# Side-chain changes in a minibinder against a putative Zn-dependent peptidase

The target is a putative Zn-dependent peptidase from Candidatus Hepatoplasma crinochetorum.

Target sequence: MENFRRIFMSKNSLILLAKGDVEIAAQIFNYEQIREIRADLKKFEVKILMNYDESYYRVFSVNPKDQTEEELKKAEDEIIKFHANLVNASMKLTPDEVKKIQKLQKEQREQ

Starting binder: MRVRDGIYILELSENEARLLDEWFEEMAEEIEDEPHPRSALKRDDAHRRLYLRLMRFIEEAQQ

This is the structural model for those sequences.
């Protein structure tokens, strides 16, 4: 089921496509039913919480294993970018609020 | 089209599955508005037919 994955942000929904041997599966997350969008830079993932489910759904991730420091930095940027794009597409925040979140997540300090 | 546990499934013929593998491999680094390479629409009727089928599937799944 997961040989290939593609992610699309349509006007009304986040669409996850997964292709198997003889089928393609789609998961559709209507923006109006998204309760929370969360980026976790330590785990390199973006998760959403839907109004109808108490469990988070991981909608984007990058595998950090065996990556150089530069590759991990790029992966972090991809997580931040995906999160900002989803927030903007879902109309959950203003563009200024999206920029503030991107900045704060980049400044998320692990000292 | 089938629905199972909130997941929409489109079954593909053997030929369609092969074409879609080619599309997704061709687009490996693209996260875009469309689930197909732009060139697929210009290749032949089989590619065009798969495009229409896939776009209708996605549209119906959003409703």
């Amino acid at each position: 089921m997961e040989n290939f994955r593609r992610i699309f942000m349509s006007k009304n929904s986040l669409i996850l496509l997964a292709k198997g041997d003889v089928e393609i599966a789609a998961q559709i997350f209507n923006y109006e039913q998204i309760r929370e969008i969360r980026a976790d830079l330590k785990k390199f993932e973006v998760k959403i919480l839907m109004n109808y489910d108490e469990s988070y759904y991981r909608v984007f991730s990058v595998n950090p294993k065996d990556q150089t420091e530069e590759e991990l930095k790029k992966a972090e940027d991809e997580i931040i970018k995906f999160h900002a794009n989803l927030v903007n597409a879902s109309m959950k925040l203003t563009p200024d609020e999206v920029k503030k979140i991107q900045k704060l997540q980049k400044e998320q300090r692990e000292q | 089209m089938r629905v199972r546990d909130g997941i929409y499934i489109l079954e593909l013929s053997e030929n369609e599955a092969r074409l879609l593998d080619e599309w997704f491999e061709e687009m490996a680094e693209e996260i875009e508005d469309e689930p197909h390479p732009r060139s697929a629409l210009k290749r032949d009727d089989a590619h065009r037919r798969l495009y229409l089928r896939l776009m209708r599937f996605i549209e119906e799944a959003q409703q």

All structures and binding outcomes here are computed by a model, not measured.

## Trial 1: A17W

A17W is predicted to be a large loss for binding. The binder's Ala17, in its first helix, makes a backbone hydrogen bond to target Lys19. With tryptophan there, the model cannot place the binder reliably, probably because the indole needs more room than this spot offers.

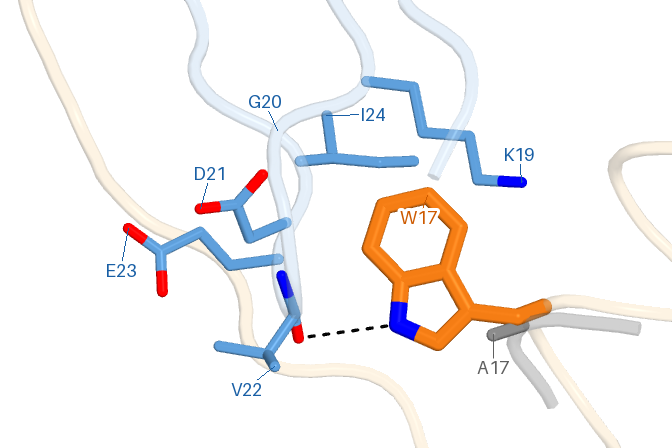
A17W beside target Lys19 through Ile24, with the old side chain gray, the new one orange and the target's residues blue. In every panel, a dashed line is a polar contact in that particular model; the text goes by what most predictions agree on, which may be fewer bonds.

## Trial 2: D21Y

With D21Y, the binder is expected to hold the target much less firmly. Binder Asp21, a turn further along the helix, rests against target Phe4 and Lys19 and forms a salt bridge with that lysine. Tyrosine removes the charge and adds bulk, either of which could explain why no convincing complex emerges.

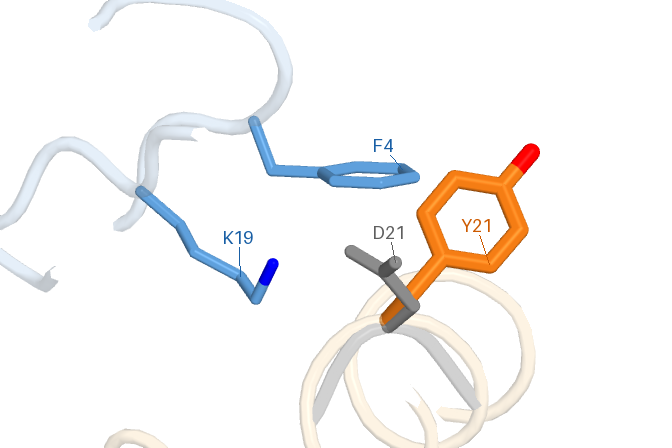
D21Y near target Phe4 and Lys19, with the variant laid onto the earlier design's pose.

## Trial 3: I9V and A17F

Versus the incumbent, still the starting design, I9V with A17F is predicted to bind far worse. Binder Ile9, on its strand, lies against target Glu23 and Ala25, and valine shortens it slightly. The variant has no dependable pose and the changes are not separated, but another aromatic ring at position 17 is the natural suspect.

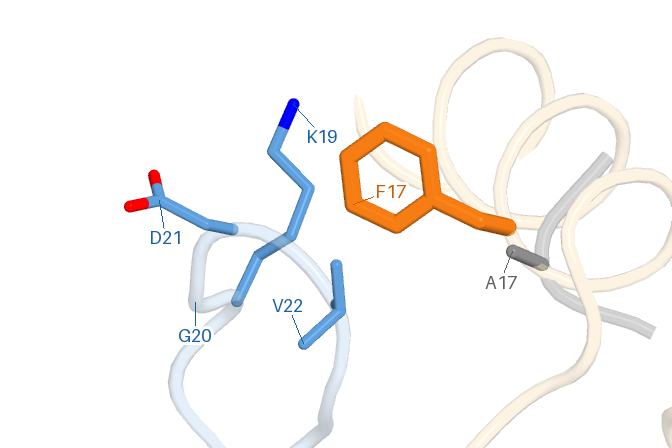
A17F beside target Lys19, Gly20, Asp21 and Val22.

## Trial 4: Y8H and E32G

In this binder, Y8H with E32G boosts predicted binding. On the binder's strand, His8 keeps the backbone pairing with target Ala26 but gives up tyrosine's contact with target Ile28. In the binder's loop, Glu32 only grazes target Ile7 and Phe8, whereas Gly32 forms a backbone hydrogen bond with that Ile7. Glycine's flexibility may let the loop settle, though neither change is tested alone. Both are carried forward.

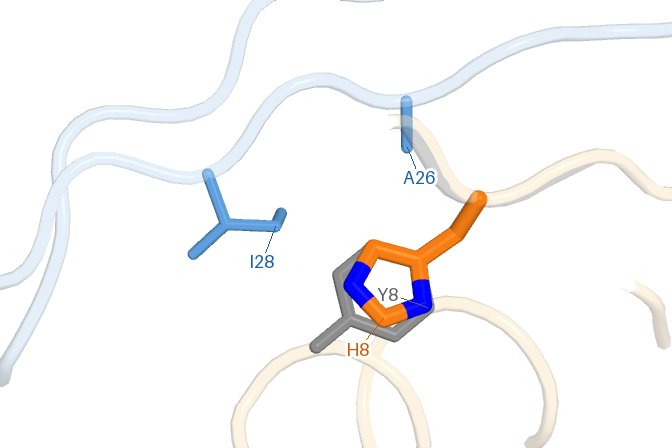
Y8H with target Ala26 and Ile28.

## Trial 5: A17S and G32S

A17S with G32S is roughly binding-neutral in the model. In the incumbent, binder Ala17 only brushes the target, while Ser17 hydrogen-bonds to target Lys19 and the backbone of target Asp21. Binder Ser32 keeps the backbone bond to target Ile7 and adds another to Met9, but binder Phe57 leaves target Ile24.

A small residue evidently fits at position 17, and glycine is not essential at 32. The extra bonds bring no net gain, so the incumbent stays.

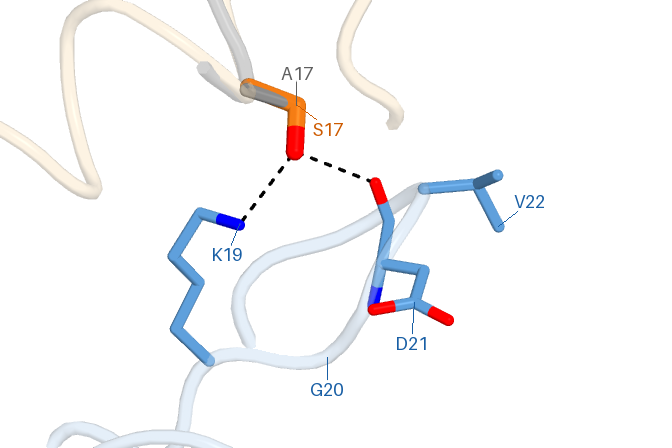
A17S next to target Lys19, Gly20, Asp21 and Val22.

## Trial 6: P35I

With P35I, the modelled binder holds the target much less firmly. Binder Pro35 sits in the loop against target Phe8, and isoleucine keeps that contact. The losses are elsewhere: binder Leu10 comes off target Ile24, and binder Glu30 loses its backbone bond to target Ile7. Removing proline's constraint may shift the loop unfavorably in this particular sequence.

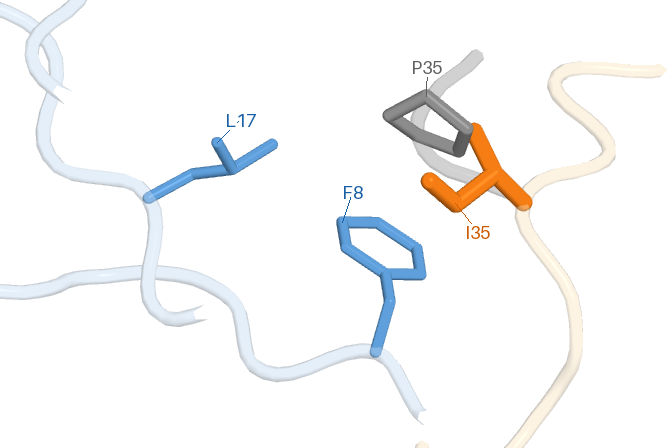
P35I with target Phe8 and Leu17.

## Trial 7: D21E and Q62G

Versus the incumbent, D21E with Q62G is computed to bind far worse. Glutamate keeps the charge that binder Asp21 offers target Lys19, but on a longer arm. Glycine removes the side chain of binder Gln62, in the third helix, which hydrogen-bonds to target Ser10 and lies against Ile15 and Ile28. The resulting pose is too uncertain to interpret, and either change could be responsible.

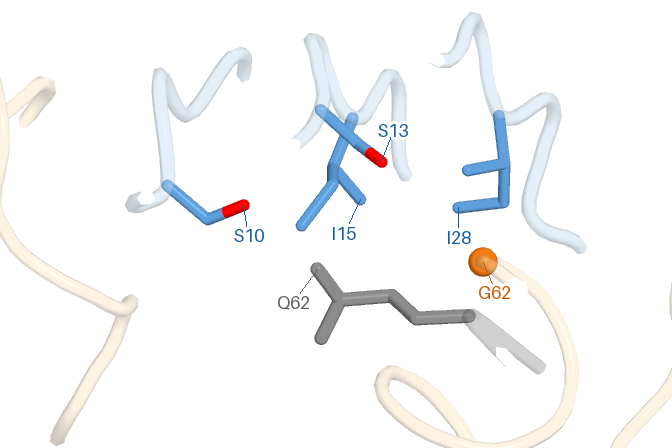
Q62G near target Ser10, Ser13, Ile15 and Ile28.

## Trial 8: I31E and E34G

In this binder, I31E with E34G reduces predicted binding. The binder's loop residue Ile31 nestles against target Phe60 and Phe82, while its Glu34 only skims target Phe8. Neither replacement keeps a stable contact, and binder Glu30 and Gly32 lose their backbone bonds to target Ile7. A carboxylate is a poor match for an aromatic patch, although the extra glycine may also loosen the loop.

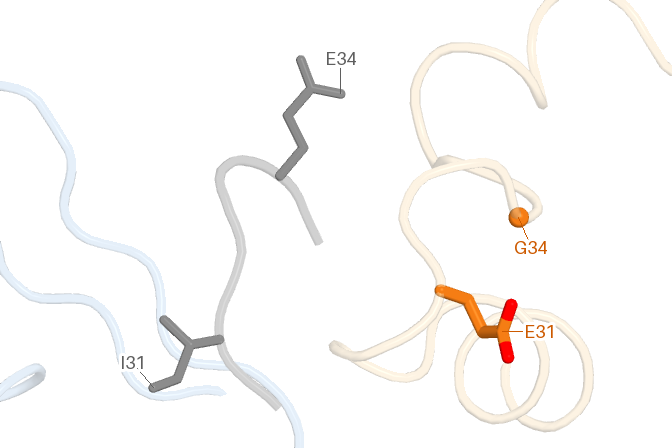
I31E and E34G, with the old binder laid onto the new pose and no target residue close enough to draw.

## Trial 9: E30A

E30A is a predicted loss for binding. Binder Glu30 bonds to target Ile7 through its backbone, yet Ala30 has no lasting contact. Binder Phe24 and Met27 also lose backbone bonds to target Arg6, and binder Leu10 leaves target Ile24. New contacts from binder Ala28 to target Arg6 and binder Ile31 to target Phe8 do not compensate. Alanine can make the same backbone bond, so the effect is probably indirect, through loop shape.

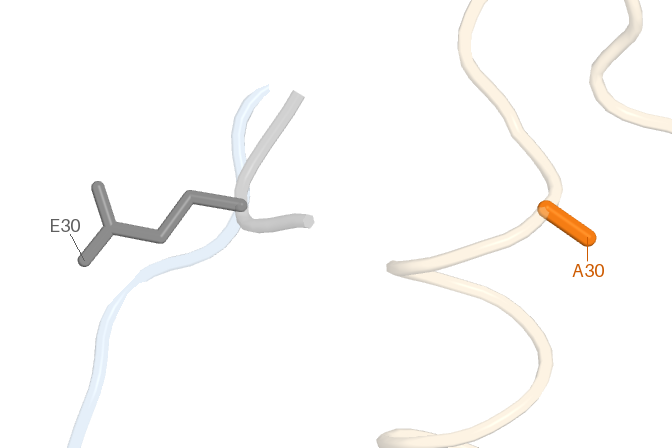
E30A, with the old binder laid onto the new pose and no target residue near enough to show.

## Trial 10: A17L and E34D

With A17L and E34D, the binder is predicted to grip the target much less firmly. Both original residues touch it only lightly, binder Ala17 near target Lys19, Asp21 and Val22, and binder Glu34 near target Phe8. The model finds no trustworthy arrangement for the variant. E34D may contribute, but the result fits the pattern at position 17, where a light contact apparently does not mean spare room.

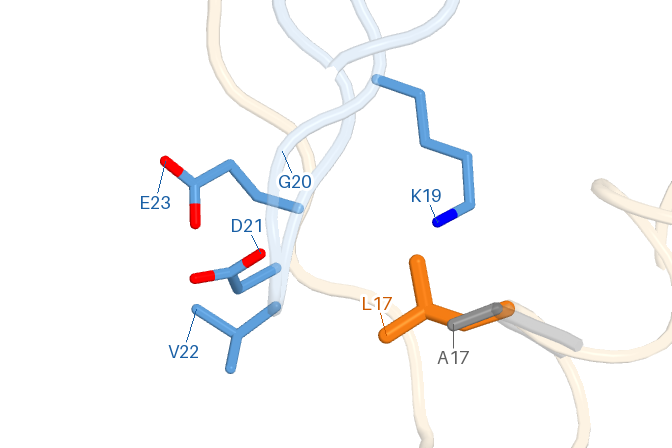
A17L beside target Lys19 through Glu23.

## Trial 11: Q62L

Versus the incumbent, Q62L is expected to bind far worse. Binder Leu62 still lies against target Ile15 and Ile28 but cannot make glutamine's hydrogen bond to target Ser10. Binder Ala61 loses target Ile28, binder Glu30 and Gly32 lose their backbone bonds to target Ile7, and Gly32 pairs with target Met9 instead. The amide seems to help position the binder in a way that hydrophobic contact alone does not.

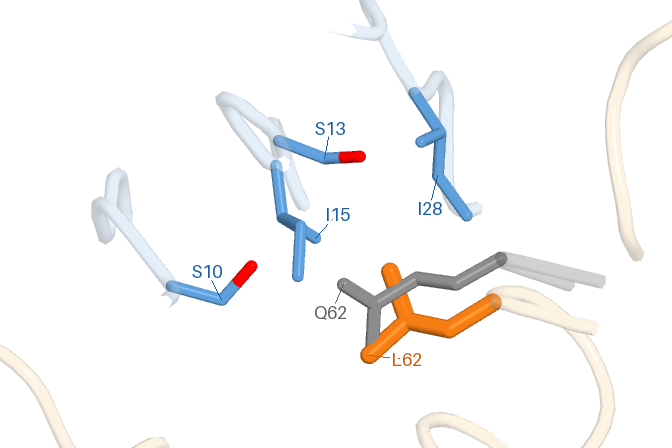
Q62L among target Ser10, Ser13, Ile15 and Ile28.

## Trial 12: D21T

In this binder, D21T reduces computed binding. Binder Thr21 touches target Phe4 and hydrogen-bonds to target Lys19, but the salt bridge is gone. Binder Phe24 also leaves target Ile24, while binder Gln62 picks up target Ser13. Together with the tyrosine and glutamate variants, this suggests that a short, negatively charged side chain suits the lysine best.

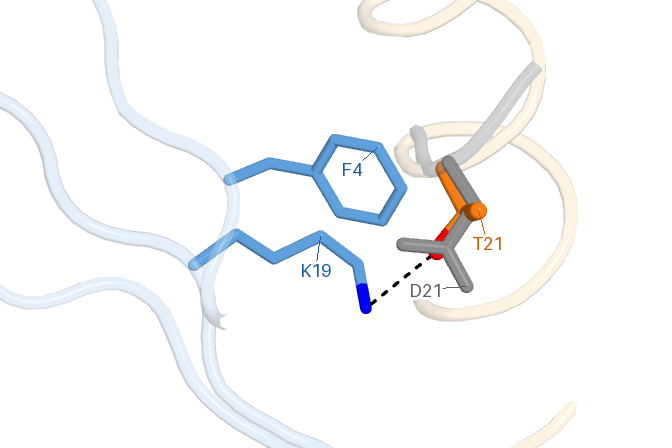
D21T with target Phe4 and Lys19.

## Trial 13: L12F

L12F is a loss for binding in the model. Binder Leu12, just past the strand, pairs its backbone with target Val22 and rests on Val22 and Glu23. Phenylalanine keeps all this and reaches target Ile24, but binder Leu10 and Phe57 lose their hold on that residue. Binder Glu11 also ends up near the like-charged target Glu23. The ring probably displaces its neighbors more than it adds.

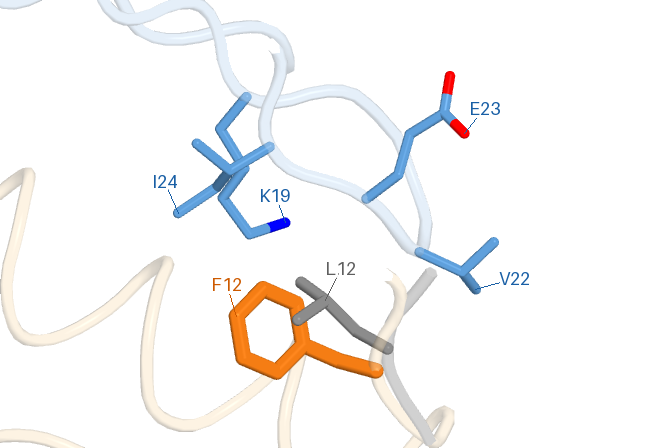
L12F against target Lys19, Val22, Glu23 and Ile24.

## Trial 14: E11P

With E11P, the binder is predicted to hold the target more firmly. Position 11, at the end of the binder's strand, only grazes target Val22 and Glu23 before and after. Binder Met27 loses its backbone bond to target Arg6 and binder Phe57 leaves target Ile24, so the contacts do not explain the gain. Proline may stiffen the strand, and it removes a negative charge near target Glu23. E11P joins the incumbent.

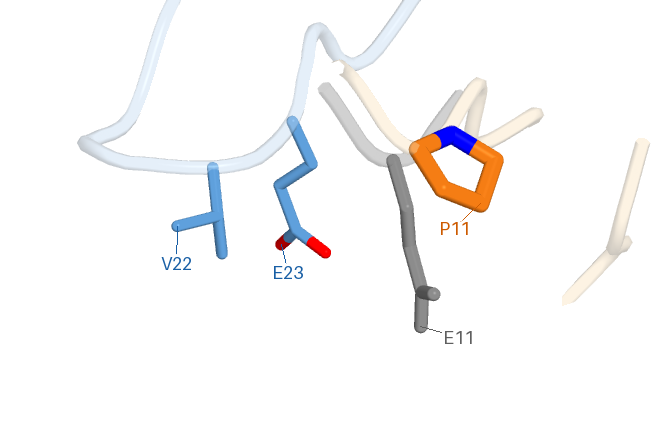
E11P near target Val22 and Glu23.

## Trial 15: H36F

Versus the incumbent, H36F binds better in the prediction. The binder's loop residue His36 has no consistent contact, whereas Phe36 settles against target Leu17 and Ile24. Binder Phe57 also regains target Ile24. A nonpolar ring likely suits these aliphatic strand residues better than a polar imidazole does. The change is kept.

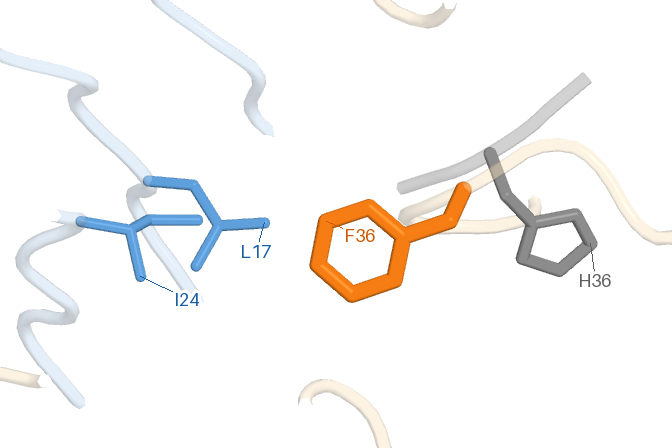
H36F against target Leu17 and Ile24.

## Trial 16: H8V and L12W

In this binder, H8V with L12W sharply reduces predicted binding. Binder Val8 keeps the backbone bond to target Ala26. Binder Trp12 retains leucine's contacts, adds target Lys19 and hydrogen-bonds to the backbone of target Gly20.

The first helix shifts its contacts, however: binder Leu20 trades target Ile24 for Phe4, binder Asp21 stops packing against target Lys19, and binder Phe24 stops packing against target Arg6. Binder Pro35 gains a backbone bond to that arginine. Crowding at position 12 would agree with L12F, but H8V cannot be ruled out.

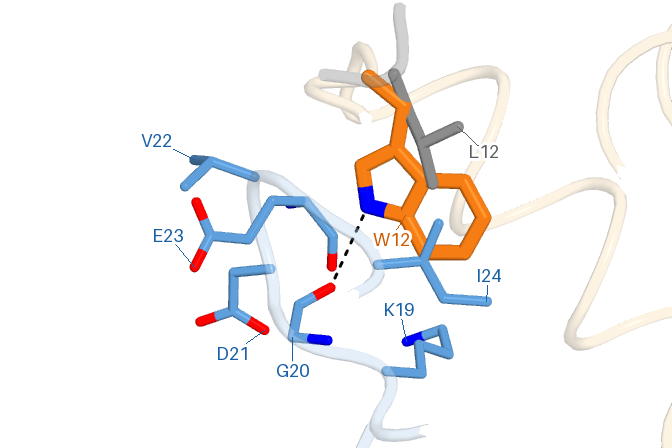
L12W beside target Lys19 through Ile24.

## Trial 17: E30A

E30A is now about binding-neutral in the model. In this incumbent, binder Glu30 lies against target Arg5 and Ile7. Alanine gives up that packing but keeps the backbone bond to target Ile7, which it loses in trial 9. That bond seems to matter more than the side chain, and Pro11 or Phe36 in the binder may now help preserve it. The incumbent keeps Glu30.

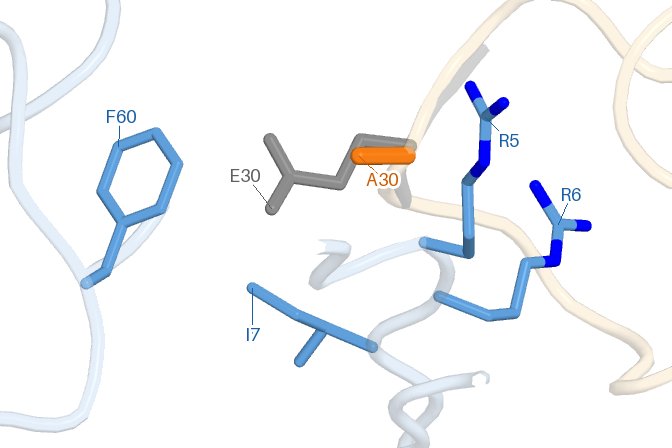
E30A near target Arg5, Arg6, Ile7 and Phe60.

## Trial 18: I7A and P35I

With I7A and P35I, the binder is expected to hold the target more firmly. Binder Ile7, just before the strand, rests on target Gln27, which alanine only brushes. Binder Ile35 keeps proline's contact with target Phe8, extends to Ile15 and Leu17, and makes a backbone bond to target Arg6.

Elsewhere, binder Arg4 gains a salt bridge with target Glu23, and binder Ile9 and Leu12 reach target Ala25 and Lys19, respectively. Binder Gly32, Phe57 and Ile58 lose contacts with target Ile7, Ile24 and Leu17, respectively.

P35I alone is a large predicted loss in trial 6, so context matters. The neighboring Phe36 may support a different loop shape, but Pro11 or I7A could also make the difference. Both changes are kept.

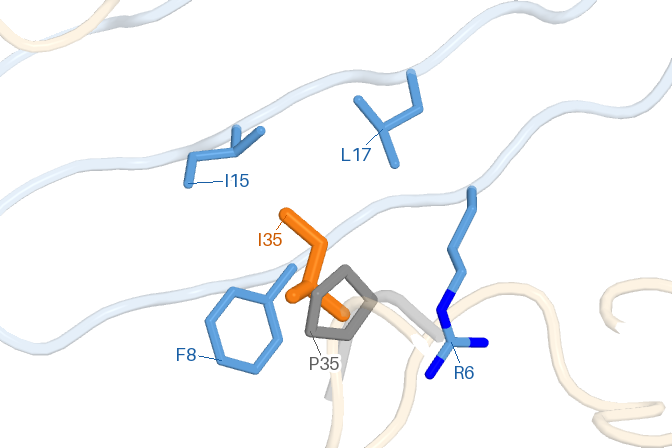
P35I with target Arg6, Phe8, Ile15 and Leu17.

## The resulting design and what the target wants

The best design overall carries I7A, Y8H, E11P, E32G, P35I and H36F. It is predicted to bind far better than the start, with a confidently modelled interface.

Final binder: MRVRDGAHILPLSENEARLLDEWFEEMAEEIGDEIFPRSALKRDDAHRRLYLRLMRFIEEAQQ

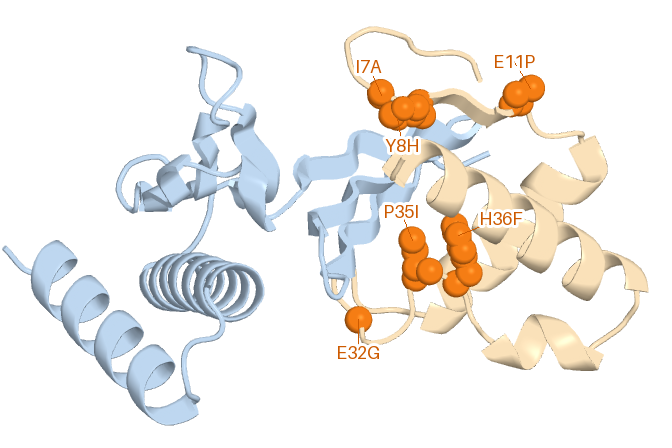
The whole final complex, with the target pale blue, the binder pale orange and the side chains that differ from the start as orange spheres.

The predictions favor a binder that pairs its backbone with the target's strand edge, using binder positions 8, 10 and 12 against target Ala26, Ile24 and Val22. They favor leucine at binder position 12 and proline at 11. In the first helix, they favor alanine or serine at 17 and aspartate at 21 for target Lys19, with binder Leu20 and Phe24 packing alongside.

In the binder's loop, the model prefers hydrophobic side chains: Ile31 near target Phe82, Phe36 on target Leu17 and Ile24, and, in the final context, Ile35 on target Phe8, Ile15 and Leu17. Backbone bonds to target Arg6 and Ile7 appear to steady this loop. Binder position 62 does best as glutamine, which can both lie against target Ile28 and hydrogen-bond to target Ser10 or Ser13.

The predictions argue against bulk at binder position 17, aromatics at 12, replacing Asp21 or Gln62, and probably a charge at 31. They also caution against judging a change by its own new contacts, since these can come at the expense of its neighbors'.